Side-chain replacements in a nanobody against a Pelosinus NLP/P60 protein

The starting design was a 118-residue nanobody with no dependable placement on its target, an NLP/P60 protein from Pelosinus (possibly just one domain of it). All structures and binding outcomes here came from computation, not experiment.

Target sequence: MTIEELIKQVGKPYEQLDSNGKALGCLLPIYLLYPHLPRFDWPDNLGEYMRDMFKKHLQKIELEDIKEGDLLLIRLPFGLVHPAVYIGNDEVIDCMVETSLQKSRLGIYSRIEGVFRCQM

Starting nanobody: QVQLVESGGGLVQAGGSLRLSCAASGSNVILELMGWYRQAPGKQRDFLAVIFKNGFTGYADSVKGRFTISRDNAKNTAYLQMNSLKVEDTAVYYCAATENLRSEDIYWGQGTQVTVSS

Structure prediction before any mutation:
């Protein structure tokens, strides 16, 4: 789907698993935009799995070169890793248990681990 | 103002078990994240485990299978069950918490000493 269509999905509820029992959760906006990325069972360490999946399937991008549709990995407290979709204007689409799918300002996050681009 | 108080630390022989508790007070909400770190002398503070309000957990590889985090939301309290303790588990153990997933503000306890003797 397009970025505009993704933005229209704001409010879509957080669900831990997809309809096939595969991991979803915070990956919801990533899979809405890039449904071809691999699905997997919920792993013991989701953050490490996401780092590995992004490195394997996506191109690492410098933060200065970020553009609409690029993916971020954000470091949260407690060693958690949080993915988000960059939508321009210092904004992202992300999904958390407490908020579900939402638009957020990128600037609320203090530590960006990396930026990644889907090659298409 | 959220305050975190750890308890349950002490001296234990290798192979033994301890259960740490972290009681949170001064919050009007159930804390989204509660977790445990430790710091051995001369080392950086290390992440050990985290538990979400909804019960999801995460562990550092070094303690997976030996340590279990749990919480009681009604009491705003987290627990760390530590089994099969080793001398290298000797450290000050810190409780940590945040009110939401986006917060840069992490509340810390004062720490409780765990000493594992051979």
């Amino acid at each position: 789907m397009t970025i505009e269509e993704l933005i229209k999905q704001v409010g879509k509820p957080y669900e831990q698993l997809d309809s096939n029992g595969k991991a979803l959760g915070c990956l919801l906006p990533i899979y809405l935009l890039y449904p071809h990325l691999p699905r997997f069972d919920w792993p013991d360490n989701l953050g490490e799995y996401m780092r590995d999946m992004f490195k394997k399937h996506l191109q690492k991008i410098e933060l200065e070169d970020i553009k609409e549709g690029d993916l971020l990995l954000i470091r949260l407290p407690f060693g958690l890793v949080h993915p988000a979709v960059y939508i321009g204007n210092d904004e992202v689409i992300d999904c958390m248990v407490e908020t579900s799918l939402q638009k957020s300002r990128l600037g609320i996050y203090s530590r960006i681990e990396g930026v990644f681009r889907c090659q298409m | 103002q959220v305050q975190l108080v750890e308890s349950g630390g002490g001296l234990v022989q290798a192979g033994g078990s301890l259960r740490l508790s972290c009681a949170a007070s001064g919050s009007n909400v159930i804390l989204e994240l509660m977790g445990w770190y430790r710091q051995a002398p001369g080392k950086q503070r290390d992440f050990l485990a985290v538990i979400f309000k909804n019960g999801f957990t995460g562990y550092a590889d070094s303690v997976k299978g030996r340590f279990t985090i749990s919480r009681d939301n009604a009491k705003n309290t987290a627990y760390l069950q530590m089994n099969s303790l080793k001398v290298e588990d000797t450290a000050v153990y810190y409780c940590a918490a945040t009110e939401n997933l986006r917060s840069e503000d992490i509340y810390w306890g004062q720490g409780t000493q765990v000493t594992v003797s051979s």

Numbering runs sequentially along each chain, not by antibody convention. Each step changed binder residues in the best design so far and was compared with it.

Step 1. Leucine 33 went to valine and glycine 35 to arginine in CDR1, and serine 103 to proline in CDR3. None had assignable contacts. The variant's predicted hold on the target was weaker, and without a reliable pose the cause was unclear.

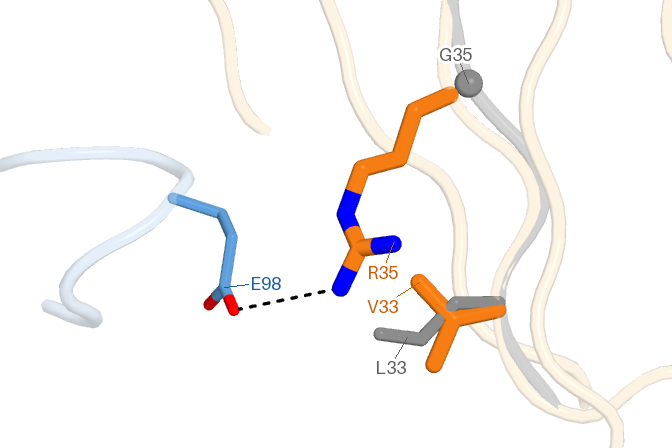
Glycine 35 to arginine and leucine 33 to valine with target Glu98, the old binder laid onto the new pose; old side chains are gray, new ones orange and target residues blue. These views use one predicted model apiece and draw its polar contacts as dashes; a bond that most other predictions lack is treated as absent in the text.

Step 2. In CDR2, phenylalanine 52 went to methionine and phenylalanine 56 to aspartate, neither having known partners. Predicted affinity went down. Two aromatic rings were gone, but no trustworthy complex showed whether that mattered.

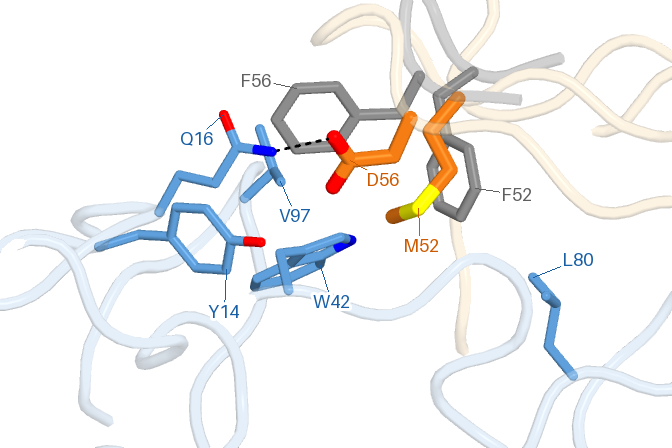
Phenylalanine 56 to aspartate and phenylalanine 52 to methionine, with target Gln16, Leu80 and Val97.

Step 3. Leucine 33 went to methionine, and in CDR3 alanine 96 and arginine 102 each went to tyrosine, all from undefined surroundings. The interface was predicted to bind worse, and the placement stayed uncertain.

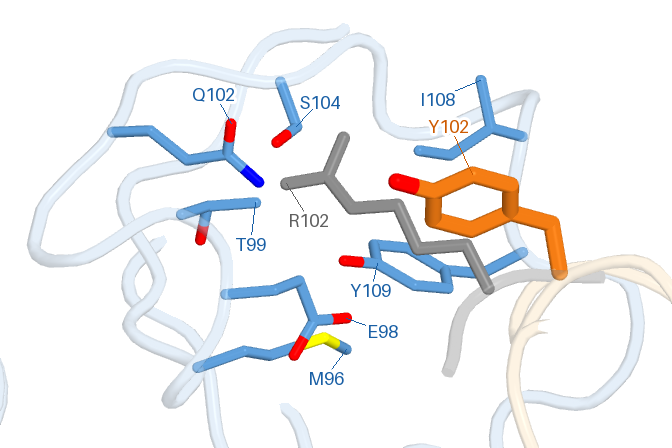
Arginine 102 to tyrosine, with target Met96, Ile108 and Tyr109.

Step 4. Alanine 96 went to arginine, and leucine 101 and arginine 102 each to tryptophan, again at CDR3 positions without established contacts. The modelled hold was weaker. The added bulk produced no settled pose.

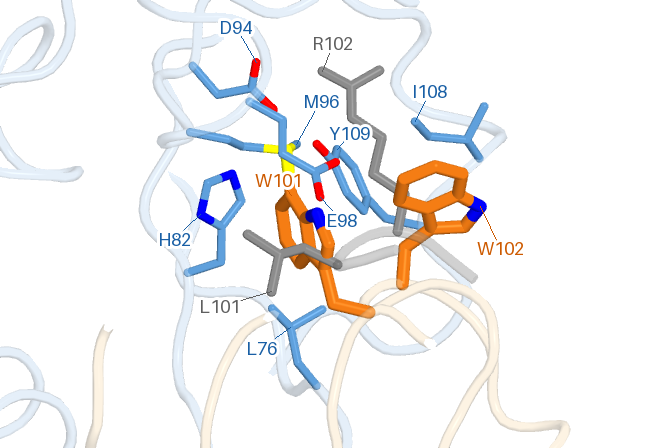
Arginine 102 and leucine 101 to tryptophan, with target Leu76, Met96 and Tyr109.

Step 5. Leucine 33 went to alanine, glycine 35 to serine and CDR3 threonine 98 to tyrosine, none with defined partners. Predicted affinity fell, with no reliable contacts to explain it.

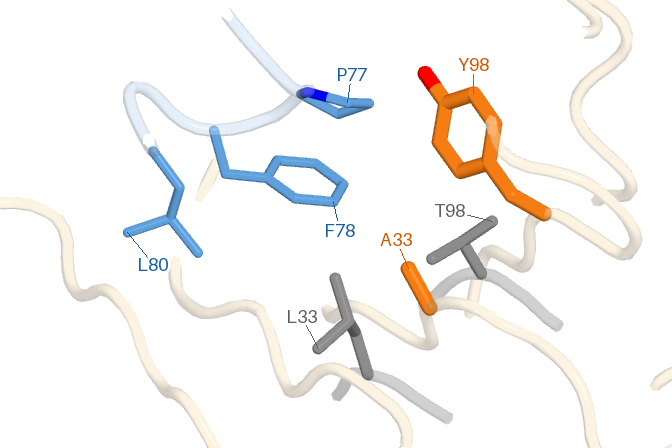
Threonine 98 to tyrosine and leucine 33 to alanine, with target Pro77, Phe78 and Leu80.

Step 6. In CDR3, leucine 101 went to asparagine, arginine 102 to serine and isoleucine 106 to phenylalanine, their contacts being unknown. Computed binding was worse and the pose unresolved, so the starting design remained the best so far.

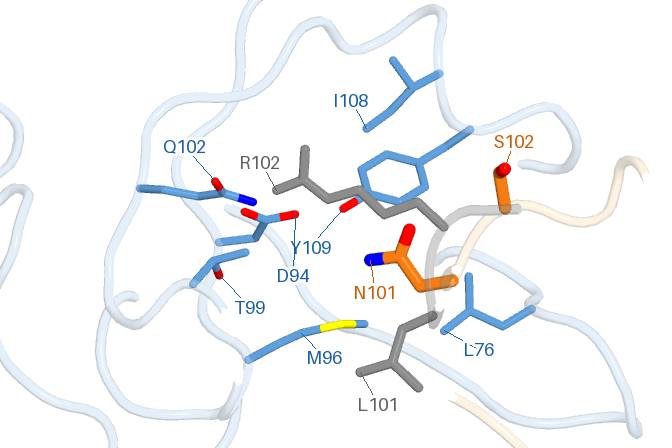
Arginine 102 to serine and leucine 101 to asparagine, with target Leu76, Met96 and Ile108.

Step 7. Leucine 101 went to isoleucine and serine 103 to glutamine, both without assignable contacts. The predicted hold was stronger, and both replacements were kept. In a now interpretable pose, Ile101 lay against target Leu76 and Met96, while Gln103 grazed target Pro77 and Ile108. A branched aliphatic side chain plausibly suited that nonpolar patch, though neither replacement was tested alone.

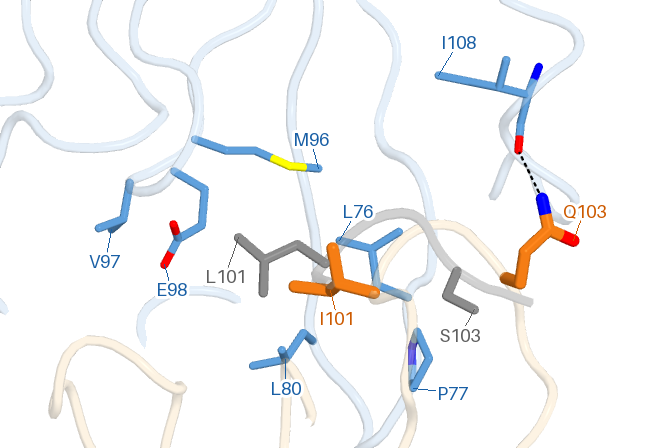
Leucine 101 to isoleucine and serine 103 to glutamine, with target Leu76, Pro77, Met96 and Ile108.

Step 8. Leucine 33 went to glutamate and phenylalanine 52 to glycine. Both had rested on target Leu80, and Leu33 also on target Phe78. Predicted affinity dropped sharply, and the pose became unreliable. Putting a charge against this greasy surface while removing a ring probably undid the packing.

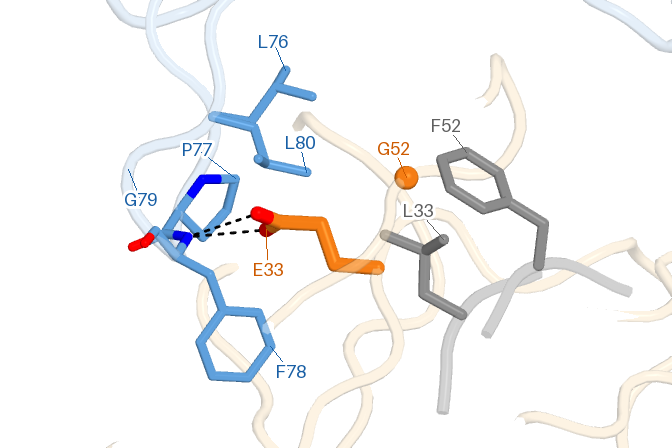
Leucine 33 to glutamate and phenylalanine 52 to glycine, with target Phe78 and Leu80.

Step 9. CDR2 asparagine 54 went to serine, arginine 102 to histidine and isoleucine 106 to leucine. On the target, Asn54 had touched Val97, Arg102 had lain along Met96, Ile108 and Tyr109, and Ile106 had met Pro77. The interface was predicted to bind far better, and all three were carried forward. Ser54 hydrogen-bonded to target Glu98, partly through backbone. His102 kept Ile108 and Tyr109 and formed a main-chain hydrogen bond with target Ser110. Leu106 added target Phe78, and binder Leu33 shifted from Leu80 to Pro77. Polar anchors around a nonpolar center probably helped, but the credit could not be divided.

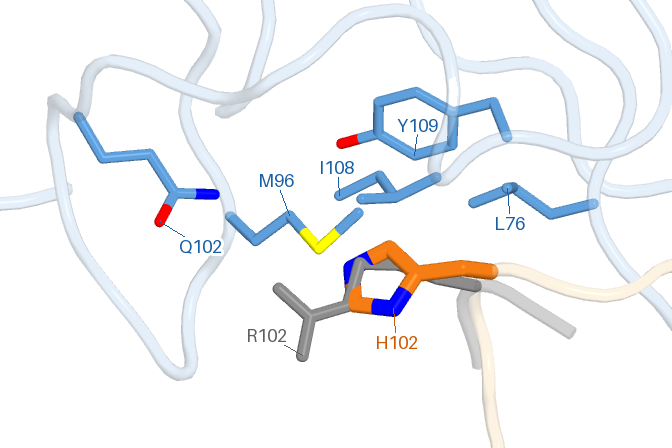
Arginine 102 to histidine, with target Met96, Ile108 and Tyr109.

Step 10. Phenylalanine 56 and leucine 106 each went to tryptophan, and threonine 98 to serine. Phe56 had brushed target Gln16, Thr98 and Leu106 had touched target Pro77, and Leu106 also Phe78. The modelled hold was much weaker, with no dependable placement. The indoles may have been too large, or the threonine methyl missed.

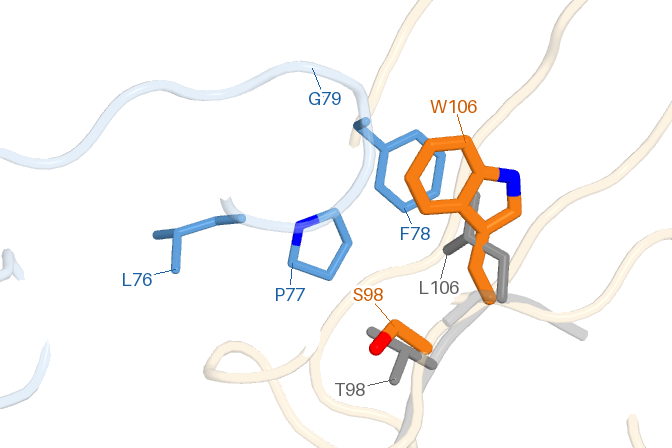
Leucine 106 to tryptophan and threonine 98 to serine, with target Pro77 and Phe78.

Step 11. CDR2 valine 50 went to leucine, serine 54 to phenylalanine and leucine 106 to lysine. Val50 had touched target Phe78, Ser54 had bonded to Glu98, and Leu106 had covered Pro77 and Phe78. Predicted affinity went down. Leu50 added target Leu80, but Phe54 merely leaned on Glu98, Lys106 lost Pro77, and binder Glu32 came near the like-charged Glu98. The polar losses and repulsion likely outweighed the extra packing.

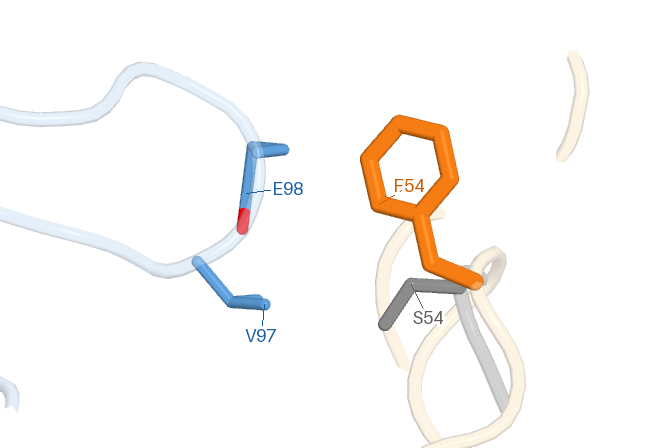
Serine 54 to phenylalanine, with target Val97 and Glu98.

Step 12. CDR1 methionine 34 and isoleucine 101 each went to phenylalanine, and serine 54 to lysine. Met34 had skimmed target Phe78, Ser54 had bonded to Glu98, and Ile101 had touched Leu76. Computed binding was worse. Phe34 added nothing, Lys54 touched Glu98 without a salt bridge, and Phe101 left Leu76 for target Met96 and Glu98. Opposite charge apparently did not substitute for serine's hydrogen bonding.

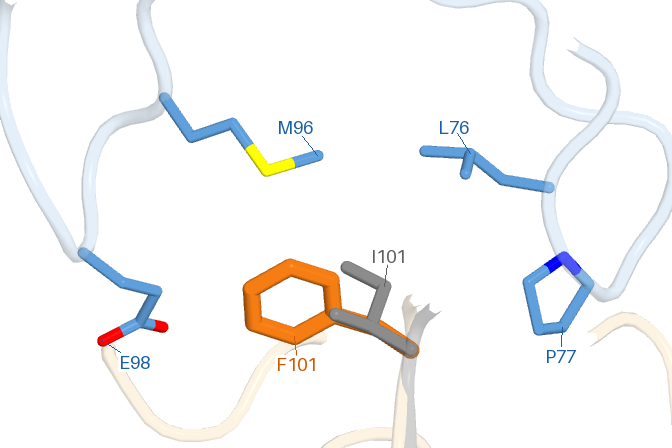
Isoleucine 101 to phenylalanine, with target Leu76, Met96 and Glu98.

Step 13. Glycine 35 went to isoleucine, phenylalanine 52 to tryptophan and serine 54 to threonine. They had, respectively, grazed target Phe78, rested on Leu80 and bonded to Glu98. The predicted hold was far weaker, and the pose was lost. Threonine preserved the hydroxyl, but every replacement added bulk, so crowding was a plausible cause.

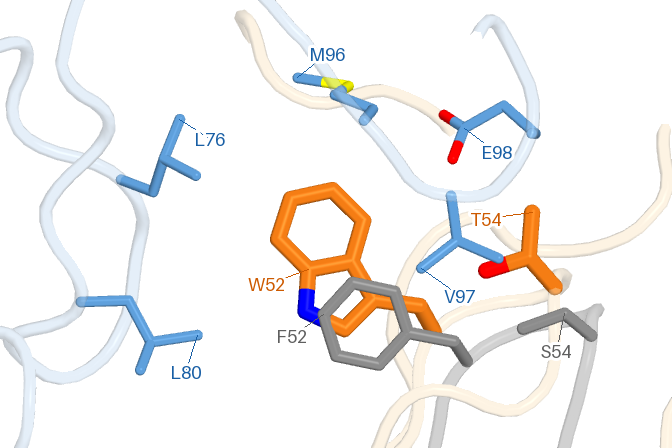
Phenylalanine 52 to tryptophan and serine 54 to threonine, with target Leu80, Val97 and Glu98.

Step 14. CDR2 glycine 58 went to valine, and in CDR3 asparagine 100 went to aspartate and glutamate 104 to leucine. Gly58 had lacked steady contacts, Asn100 had brushed target Pro77, and Glu104 had made a backbone hydrogen bond with target Ser110 and a salt bridge with Arg111. Predicted affinity went up, and all three were kept. Val58 reached target Leu80, Asp100 still only brushed Pro77, and Leu104 spread across target Arg75, Leu76, Pro77 and Arg111. Broader nonpolar contact seemed to more than repay the lost salt bridge.

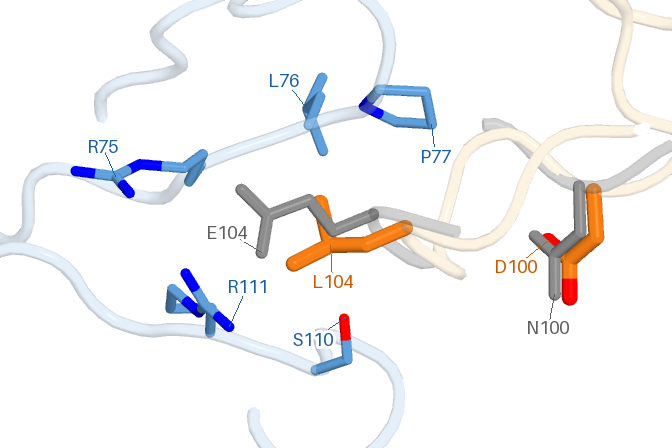
Glutamate 104 to leucine and asparagine 100 to aspartate, with target Arg75, Pro77 and Arg111.

Step 15. Serine 54 went to aspartate, valine 58 to leucine and leucine 104 to tyrosine. These had been bonded to target Glu98, seated on Leu80 and spread over Arg75 to Pro77 and Arg111, respectively. The interface was predicted to bind far worse. Asp54 faced the like-charged Glu98, Leu58 scarcely reached Leu80, and Tyr104 lost Leu76 and Pro77. Tyr104 gained a backbone hydrogen bond with target Ser110, but binder His102 lost its own. New contacts from binder Gln103 to the target's Ile108 backbone and from binder Leu106 to Pro77 apparently could not offset the repulsion and poorer fit.

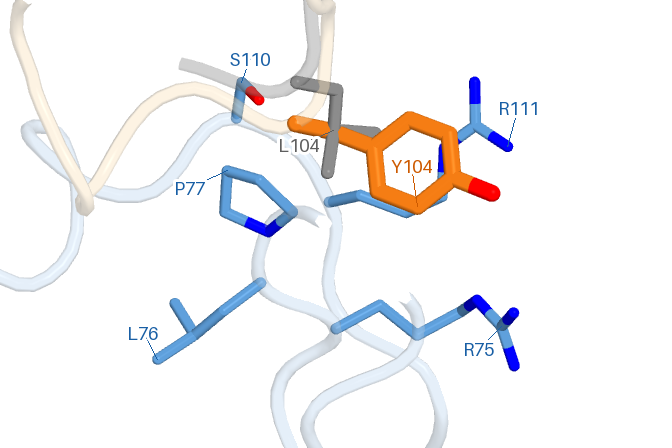
Leucine 104 to tyrosine, with target Arg75, Ser110 and Arg111.

Step 16. Glycine 35 went to leucine, isoleucine 101 to threonine and leucine 104 to glycine. Gly35 had skimmed target Phe78, Ile101 had lain on Leu76 and Met96, and Leu104 on Arg75 to Pro77 and Arg111. The modelled hold was much weaker, with no credible pose. Stripping nonpolar surface from CDR3, crowding position 35, or both, could account for it.

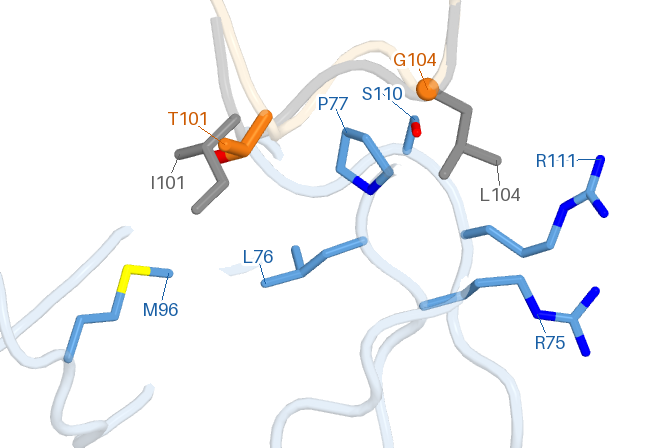
Leucine 104 to glycine and isoleucine 101 to threonine, laid onto the earlier design's pose, with target Leu76, Pro77 and Met96.

The best design overall came from step 14 and included the replacements of steps 7 and 9. It was predicted to bind far better than the start, though its modelled interface was only moderately certain.

Final nanobody: QVQLVESGGGLVQAGGSLRLSCAASGSNVILELMGWYRQAPGKQRDFLAVIFKSGFTVYADSVKGRFTISRDNAKNTAYLQMNSLKVEDTAVYYCAATEDIHQLDLYWGQGTQVTVSS

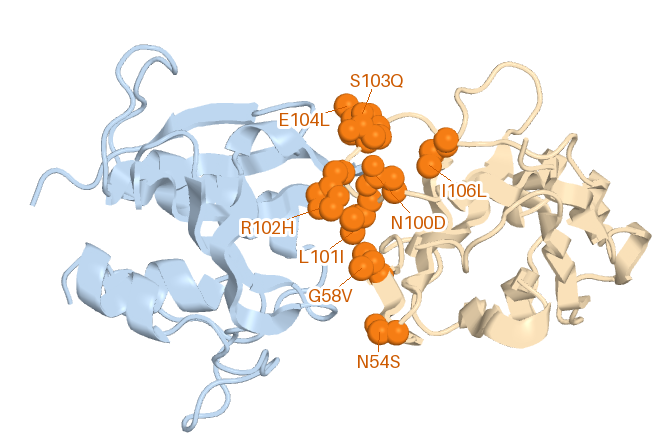
The whole final complex, with the target pale blue, the binder pale orange and side chains that differ from the start as orange spheres.

The predictions favored nonpolar cover for the target's Leu76 to Leu80 stretch. Its Phe78 was surrounded by binder Leu33, Val50, Ala96, Leu106 and framework Tyr37 and Phe47. Binder Phe52 and Val58 covered target Leu80, and Phe52 and Phe56 met Val97. Medium-sized aliphatic side chains suited binder positions 101 and 104, against target Leu76, Met96 and Pro77. Around this core, the models favored a small serine at 54 bonding to target Glu98, and histidine at 102 lying on target Ile108 and Tyr109 with a backbone bond to Ser110. Framework Lys64 paired with target Asp44, although binder Asp61 sat near the same negative charge.

The predictions disfavored variants with an acid facing target Glu98, charge at binder positions 33 or 106, anything larger than glycine at 35, tryptophan at 52, 56 or 106, or nonpolar side chains cut back at 52, 101 or 104. Since replacements always came in groups, these preferences remained inferences.